# Antibody substitutions at the helical face of a PqqD family protein

The surface covered by this antibody Fv was a mostly helical face of a bacterial PqqD family protein. It mixed acidic, basic and aliphatic side chains, and extended onto short strands and a loop near the N-terminus. All structures and binding effects here were computed rather than measured, so they may be mistaken.

Target sequence: MTPQAIPKLNHLPSALAREGAVCLELEDGVAIFRASTAVQTRIEELLQLEKGSAITPAQKQELDAYEEIDDYLSFVNRTLRNLSQNPS

Starting Fv: VH: QVQLVQSGAEVKKPGASVKVSCKASGYTFTSNWIHWVRQAPGQGLEWVGWIDPSYGDTFYAQKFRGRVTMTRDTSISTAYMELSRLRSDDTAVYYCARLDAHYAEYYYGYWGRGTLVTVSS VL: QAVLTQPPSVSGAPGQRVTISCTGSSSISRSGDAIHWYQQLPGTAPKLLIYGNDRRASGVPDRFSGSKSGTSASLAITGLQAEDEADYYCQSYDRYPEKSVFGGGTQLTVL

A model of the two together, with the target as the first chain:
């Protein structure tokens, strides 16, 4: 048995609101954890700065941290979905 | 240079099964998910599902659940898609594609050339 | 849930500018989902052209450009060439729960 590695979540961005950063949704009876609209909007802002070559090193670190959060939530969602699809 | 080399064309009768292969090279096979996309003659692209080659977990479009199985063999860097209980409307070119990312933006950076599966009596 | 609608065909003469639209359902407008574009030359596999609404894939000429406004994305091709005659698909990706949606495709004819 090869356990699945949990994605790294090394730091939370200092700008991340502690409350309301993650939303719970239900899809076909399975829970989905999603980054909030505010977090998604911030990621889009950072991506536009990166495209325009206007992103600062601090903003780049912030964007990297949001990518880690997104990967972590994806892992949680996949794990829950896989358990629900493979009932005994 | 990344390549996805697919198995050759197949002709099948209704009710049979087909297994298409997709051999990856030019990158670490387990680092990216493999998606399968099909295209019926004269039609658009239709997403079938994915496999994570690292852990072997899969997700299938609802239309194909119960008939499709995706597997991989990491020792030969090869992904497989098997479709059972074939019908004439399963006639299509079946593509494998590597899922690439730029932060939270996900797209298909590399595609196989496709495998034509023809289902006819 | 997301549905991406493209015109079935567009046409243009060499040297002209054409645009191809991709209009999404509430999903595309709600989440700000990025739109990606693929070119499929006759008899070949799709090839990535634009990702993240407006970023060109490596090796793609700058006469190809993408944009997105609200529920609608657009691929623009300027300086149209005969080799651009192909099918063009838009695609979005929903990370939650990890699935793709393709538009119906647009056949570009170069007159």
């Amino acid at each position: 048995m090869t356990p699945q590695a949990i994605p790294k979540l090394n730091h939370l961005p200092s700008a991340l609101a502690r409350e309301g950063a993650v939303c719970l949704e239900l899809e076909d009876g399975v829970a989905i954890f999603r980054a909030s609209t505010a977090v998604q909007t911030r990621i889009e802002e950072l991506l536009q700065l990166e495209k325009g070559s206007a992103i600062t090193p601090a903003q780049k670190q912030e964007l990297d941290a949001y990518e880690e959060i997104d990967d972590y939530l994806s892992f949680v969602n996949r794990t829950l979905r896989n358990l629900s699809q493979n009932p005994s | 240079q990344v390549q996805l080399v697919q198995s050759g064309a197949e002709v099948k009768k209704p009710g049979a099964s087909v297994k298409v292969s997709c051999k990856a090279s030019g990158y670490t096979f387990t680092s990216n998910w493999i998606h399968w996309v099909r295209q019926a003659p004269g039609q658009g692209l239709e997403w079938v599902g994915w496999i994570d080659p690292s852990y072997g977990d899969t997700f299938y479009a609802q239309k194909f659940r119960g008939r499709v199985t995706m597997t991989r063999d990491t020792s030969i860097s090869t992904a497989y898609m098997e479709l059972s209980r074939l019908r004439s409307d399963d006639t299509a070119v079946y593509y494998c594609a590597r899922l690439d990312a730029h932060y939270a933006e996900y797209y298909y950076g590399y595609w196989g050339r496709g495998t034509l599966v023809t289902v006819s009596s | 849930q997301a549905v991406l609608t493209q015109p079935p065909s567009v046409s243009g003469a060499p040297g002209q500018r054409v645009t191809i639209s991709c209009t999404g359902s509430s999903s595309i407008s709600r989440s700000g989902d990025a739109i990606h574009w693929y070119q499929q030359l006759p008899g070949t596999a799709p090839k990535l052209l634009i990702y993240g609404n407006d970023r060109r894939a490596s090796g793609v000429p700058d006469r190809f450009s993408g944009s997105k406004s609200g529920t609608s994305a657009s691929l623009a091709i300027t300086g149209l060439q005969a080799e651009d005659e192909a099918d063009y698909y838009c695609q979005s990706y929903d990370r939650y729960p990890e699935k793709s949606v393709f538009g119906g495709g647009t056949q570009l004819t170069v007159l």

Binder residues carry H: for the heavy chain or L: for the light chain, and target residues have no prefix. Numbering is sequential along each chain and follows no antibody scheme. Each trial made one substitution in the running best, initially the starting Fv.

## The light chain against the helices

Trial 1 made L:R95→Y in CDR-L3, where the arginine formed salt bridges with D70 and D71 and a hydrogen bond to S74. Predicted binding was greatly weakened relative to the running best. The variant could not be placed reliably on the target, so its contacts were unknown. Removing a positive charge beside the aspartates was a plausible cause, though the ring may also have fitted poorly.

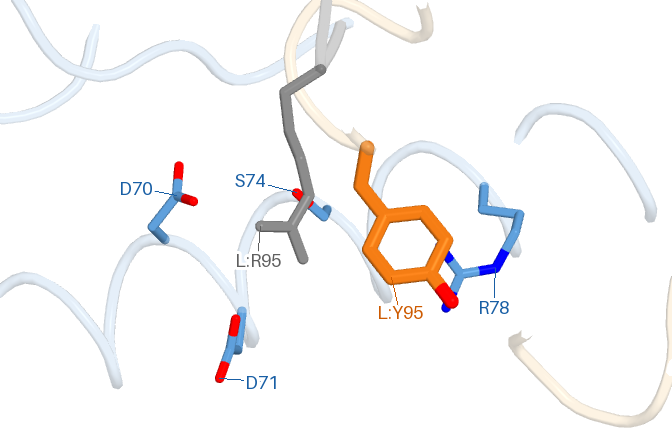
L:R95→Y near D70, D71, S74 and R78, with the old side chain gray, the new one orange and target residues blue. Each close-up shows one of several predicted models, with close polar atoms joined by dashes; some don't hold up in repeat predictions, and the text doesn't count them.

Trial 2 made L:R55→G in CDR-L2. This arginine paired with E50, lay against K51 and hydrogen-bonded to the L47 backbone. Versus the running best, the variant was predicted to be about as good a binder. Glycine made no lasting contact, and L:D54 stopped packing against K51. New interactions elsewhere may have compensated, including an H:E105 salt bridge to K51 and an H:T58 backbone hydrogen bond to R81.

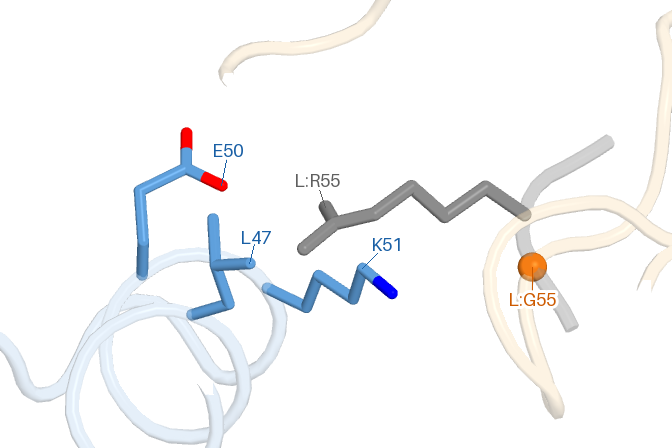
L:R55→G beside L47, E50 and K51.

## The N-terminal loop and the acidic helix

Trial 3 made H:Y55→I in CDR-H2, where tyrosine rested on Q4 and hydrogen-bonded to the A5 backbone. In this binder, the substitution did not appreciably alter modelled binding. Isoleucine still met Q4 but lacked the hydrogen bond, which suggested that the bond contributed little.

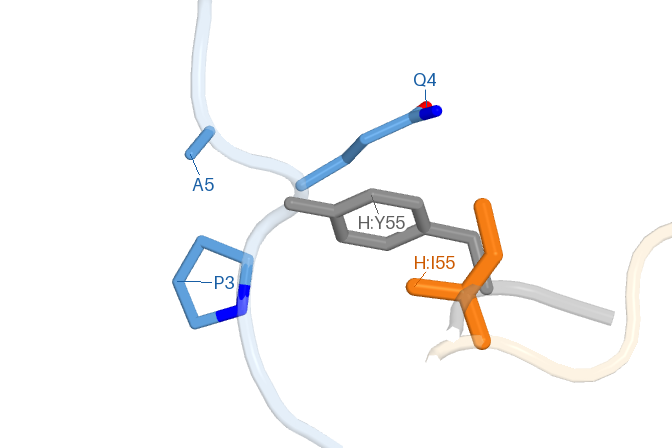
H:Y55→I beside P3, Q4 and A5.

Trial 4 made H:A101→R in CDR-H3, replacing an alanine that had no persistent contact with the target. Compared with the running best, it produced tighter predicted binding and was carried forward. The arginine lay along E67 and formed salt bridges with E67 and D71, while H:A104 gained packing on D70 and H:Y103 on E50. A long cationic side chain probably suited this spot because it reached carboxylates one helical turn apart, which a methyl group could not engage.

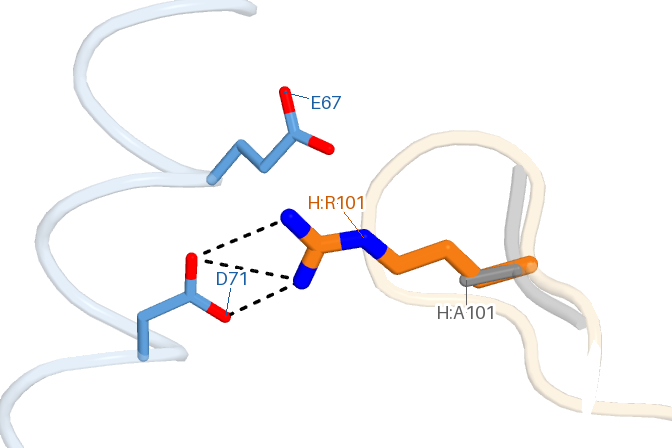
H:A101→R with E67 and D71.

## Around R34, E50 and Q4

Trial 5 made L:S31→R in CDR-L1, where serine sat against Q40 in a hydrogen-bond network with Q40, T41 and E44. Predicted binding was essentially unchanged relative to the running best. The arginine instead lay against the similarly charged R34, and L:R30 left that residue. One repulsion may have replaced another, but the contacts did not explain why losing the network cost so little.

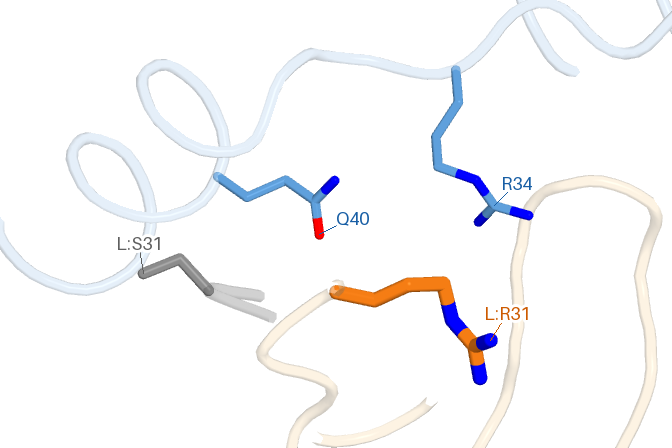
L:S31→R near R34 and Q40, with the old binder laid onto the new pose.

Trial 6 made H:H102→W, replacing a CDR-H3 histidine that hydrogen-bonded to E50. Versus the running best, this variant was predicted to be the weaker binder. Tryptophan leaned on E50 and K51 without that bond. Although H:Y103 picked up a bond to E50 and salt bridges formed elsewhere, H:A104 and H:Y106 lost contacts with D70, and H:E105 with L47. The larger ring probably disturbed how the loop was seated.

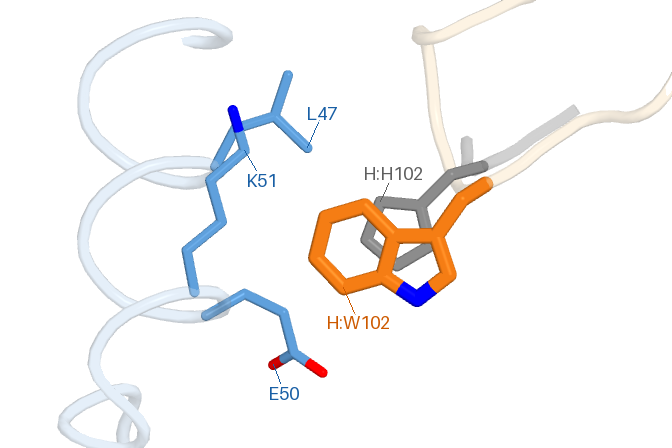
H:H102→W beside L47, E50 and K51.

Trial 7 made H:Y55→T. In the running best, the tyrosine covered P3 and Q4 and bonded to the A5 backbone. In this binder, the substitution left computed binding about the same. Threonine only grazed Q4, so the ring's packing appeared dispensable too.

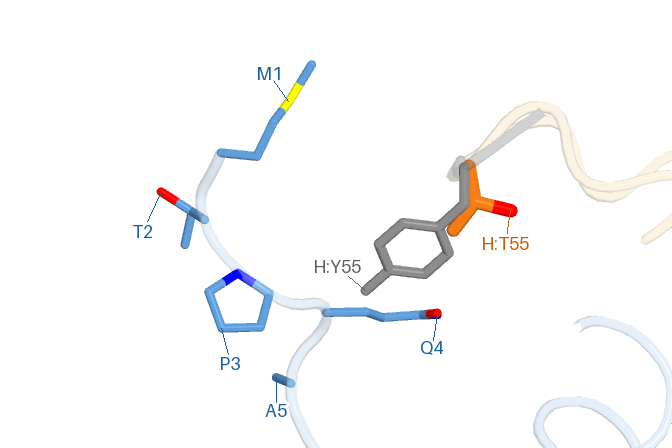
H:Y55→T beside the target segment from M1 to A5.

## The CDR3 loops at D70 and the strands

Trial 8 made H:A104→V, at an alanine that rested against D70. Set against the running best, it produced tighter modelled binding and was kept alongside H:R101. Valine also rested on D70 and gained no new partner, so the contacts alone did not explain the result. Its branched side chain may have filled the space against the helix more completely.

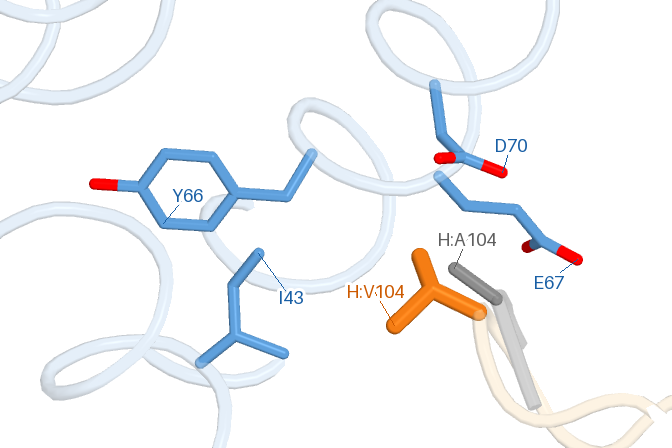
H:A104→V among I43, Y66, E67 and D70.

Trial 9 made L:R95→K. The arginine packed against D70 and S74, paired with D70 and D71, and hydrogen-bonded to S74, with the like-charged R78 nearby. Predicted binding was about level with the running best. Lysine retained only the salt bridge to D70. Taken with the tyrosine result, this suggested that a flexible cation reaching D70 mattered more than arginine's wider network.

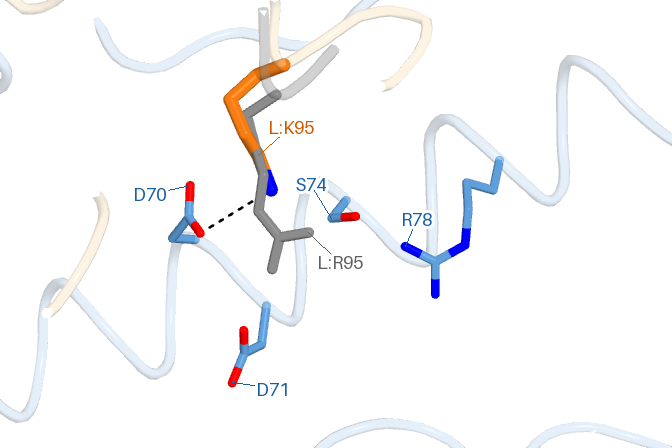
L:R95→K with D70, D71, S74 and R78.

Trial 10 made L:P97→I in CDR-L3, where the proline backbone hydrogen-bonded to R81. Versus the running best, the variant was predicted to be the stronger binder, and it took over that place. Isoleucine kept the backbone bond and added packing against I32 on a strand. L:Y96 gained packing on A35 and D70, and H:V104 on E67, while some contacts disappeared, including the L:R95 salt bridge to D71. The likely benefit was the meeting of two hydrophobic side chains, perhaps helped by a less constrained backbone.

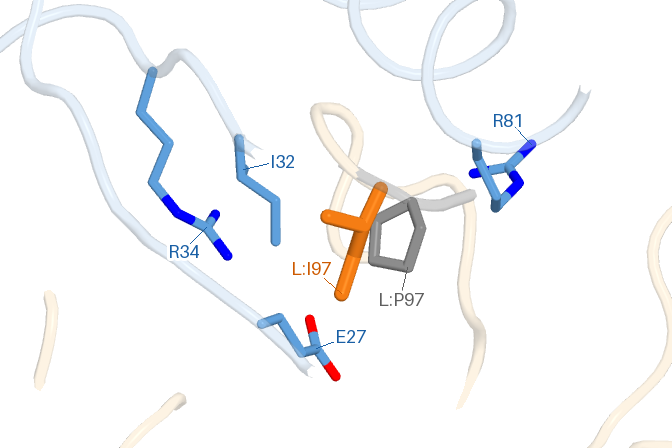
L:P97→I near E27, I32, R34 and R81.

## Heavy-chain loops near Q4 and L47

Trial 11 made H:Y55→N, with the tyrosine still touching Q4 and bonding to the A5 backbone. In this binder, the substitution had no clear effect on predicted binding. Asparagine held no stable contact, further evidence that the N-terminal loop contributed little.

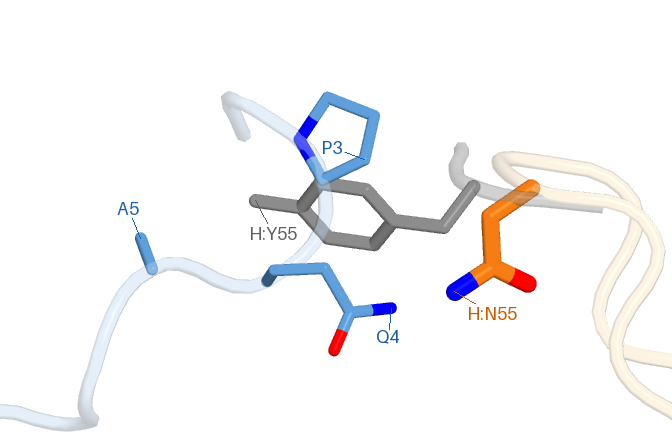
H:Y55→N near P3, Q4 and A5.

Trial 12 made H:Y103→W in CDR-H3, where tyrosine nestled among L47, E50, K60 and L63. Compared with the running best, it produced roughly equivalent computed binding. Tryptophan kept L47, K60 and L63 and exchanged E50 for D64 and E67. Elsewhere, H:Y55 lost its bond to A5 and L:R30 its salt bridge to E25. Either aromatic ring seemed able to cover the leucines.

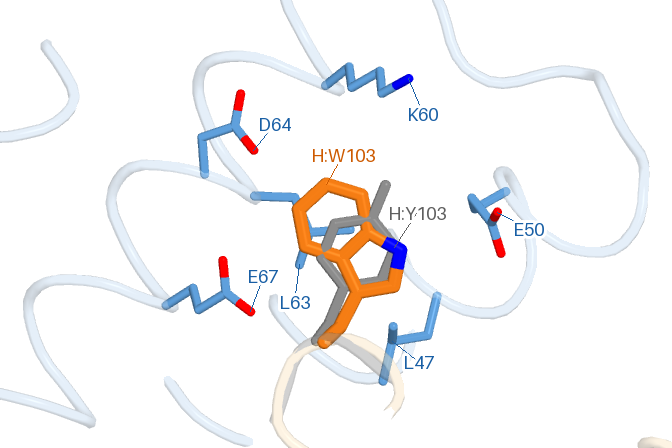
H:Y103→W among L47, E50, K60, L63, D64 and E67.

Trial 13 made H:D52→N, at a CDR-H2 aspartate with no consistent target partner. Modelled binding was effectively unchanged relative to the running best. Asparagine found no partner either, so removing the charge probably disturbed nothing important.

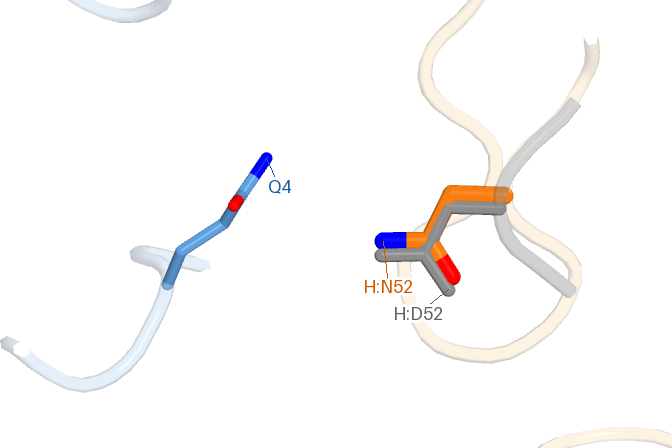
H:D52→N with Q4.

Trial 14 made H:Y55→F, removing the hydroxyl from the tyrosine that contacted Q4 and the A5 backbone. Versus the running best, the variant was expected to bind about equally well. Phenylalanine lay on P3 and Q4 without a hydrogen bond. Aromatic, aliphatic and small polar residues had all fared alike here, pointing to a permissive edge of the interface.

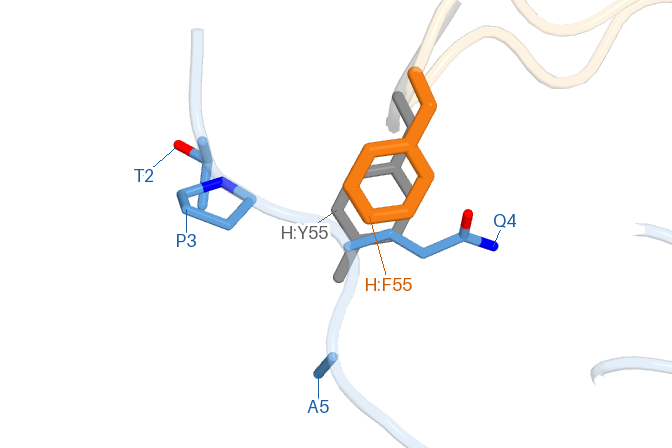
H:Y55→F beside T2, P3, Q4 and A5.

## The helix from T37 to K51

Trial 15 made L:S31→G. In this running best, the serine only brushed T37, T41 and E44. In this binder, the substitution did not noticeably shift predicted binding. Glycine made similarly faint contact with Q40 and E44, so there was probably little to lose.

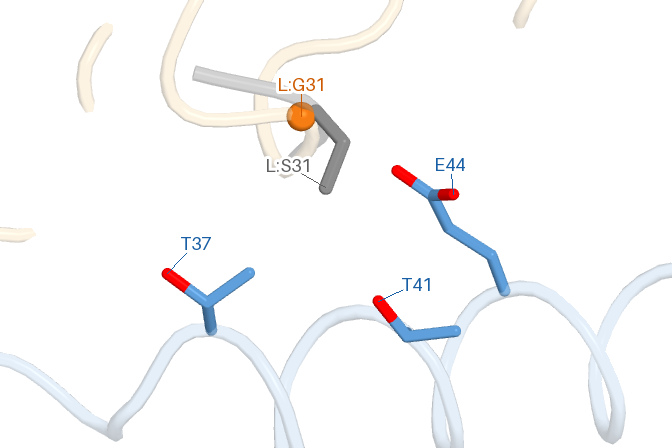
L:S31→G near T37, T41 and E44.

Trial 16 made L:R55→K, at the arginine that engaged E50, K51 and the L47 backbone. Compared with the running best, it gave much the same modelled binding. Lysine kept only the packing on K51, and H:Y55 lost its bond to A5. As with glycine, the salt bridge to E50 appeared expendable.

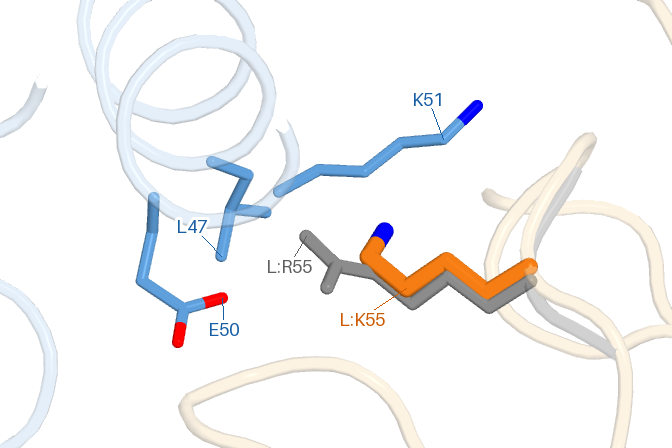
L:R55→K with L47, E50 and K51.

Trial 17 made L:G32→Y in CDR-L1, where the glycine backbone hydrogen-bonded to E44. Computed binding stayed close to that of the running best. Tyrosine spread over T37, Q40, T41 and E44 and hydrogen-bonded to T41. Losing the backbone bond and the L:R30 salt bridge to E25 may have offset that added surface.

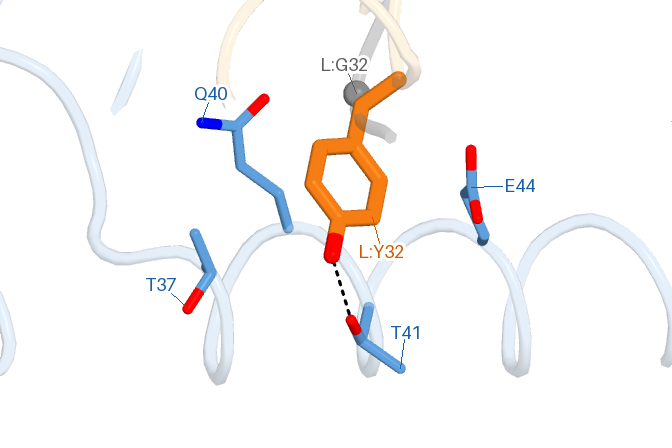
L:G32→Y beside T37, Q40, T41 and E44.

## The helix around R81

Trial 18 made H:F59→W in CDR-H2, where phenylalanine lay against R81. Versus the running best, the variant was predicted to be a comparable binder. Tryptophan kept R81 and reached Q85, while the H:Y55 bond to A5 was lost. The smaller ring probably already supplied the useful packing.

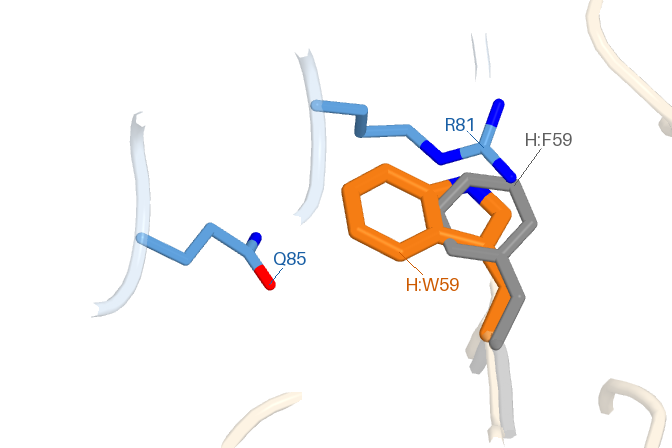
H:F59→W with R81 and Q85.

## The whole interface

The best design overall carried H:A101→R/H:A104→V/L:P97→I, and its predicted binding was far better than that of the starting Fv, with a confidently modelled interface.

Final Fv: VH: QVQLVQSGAEVKKPGASVKVSCKASGYTFTSNWIHWVRQAPGQGLEWVGWIDPSYGDTFYAQKFRGRVTMTRDTSISTAYMELSRLRSDDTAVYYCARLDRHYVEYYYGYWGRGTLVTVSS VL: QAVLTQPPSVSGAPGQRVTISCTGSSSISRSGDAIHWYQQLPGTAPKLLIYGNDRRASGVPDRFSGSKSGTSASLAITGLQAEDEADYYCQSYDRYIEKSVFGGGTQLTVL

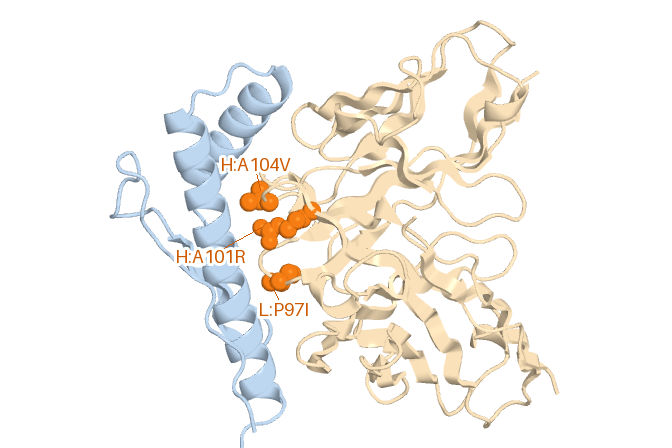
The final complex, with the target pale blue, the binder pale orange and the side chains that differ from the start as orange spheres.

The predictions favored an interface carried by the two CDR3 loops. The acidic stretch of E67, D70 and D71 was best met by long cations: arginine at H:101, and arginine or lysine at L:95. Branched hydrophobic residues were preferred nearby, with valine at H:104 against E67 and D70, and isoleucine at L:97 against I32. Histidine suited H:102 beside E50, and either aromatic residue tried served at H:103 over L47 and L63, and at H:59 against R81. L:Y96, L:D94, L:E98, H:W33 and H:W50 also contacted the target, notably its arginines, but their importance was untested.

The substitutions to avoid, on these predictions, were tyrosine in place of the cation at L:95 and tryptophan at H:102. Those tried at H:52, H:55, L:31, L:32 and L:55 were tolerated without benefit. Overall, the models favored matched charge and snug packing from the CDR3 loops over extra contact around the edges.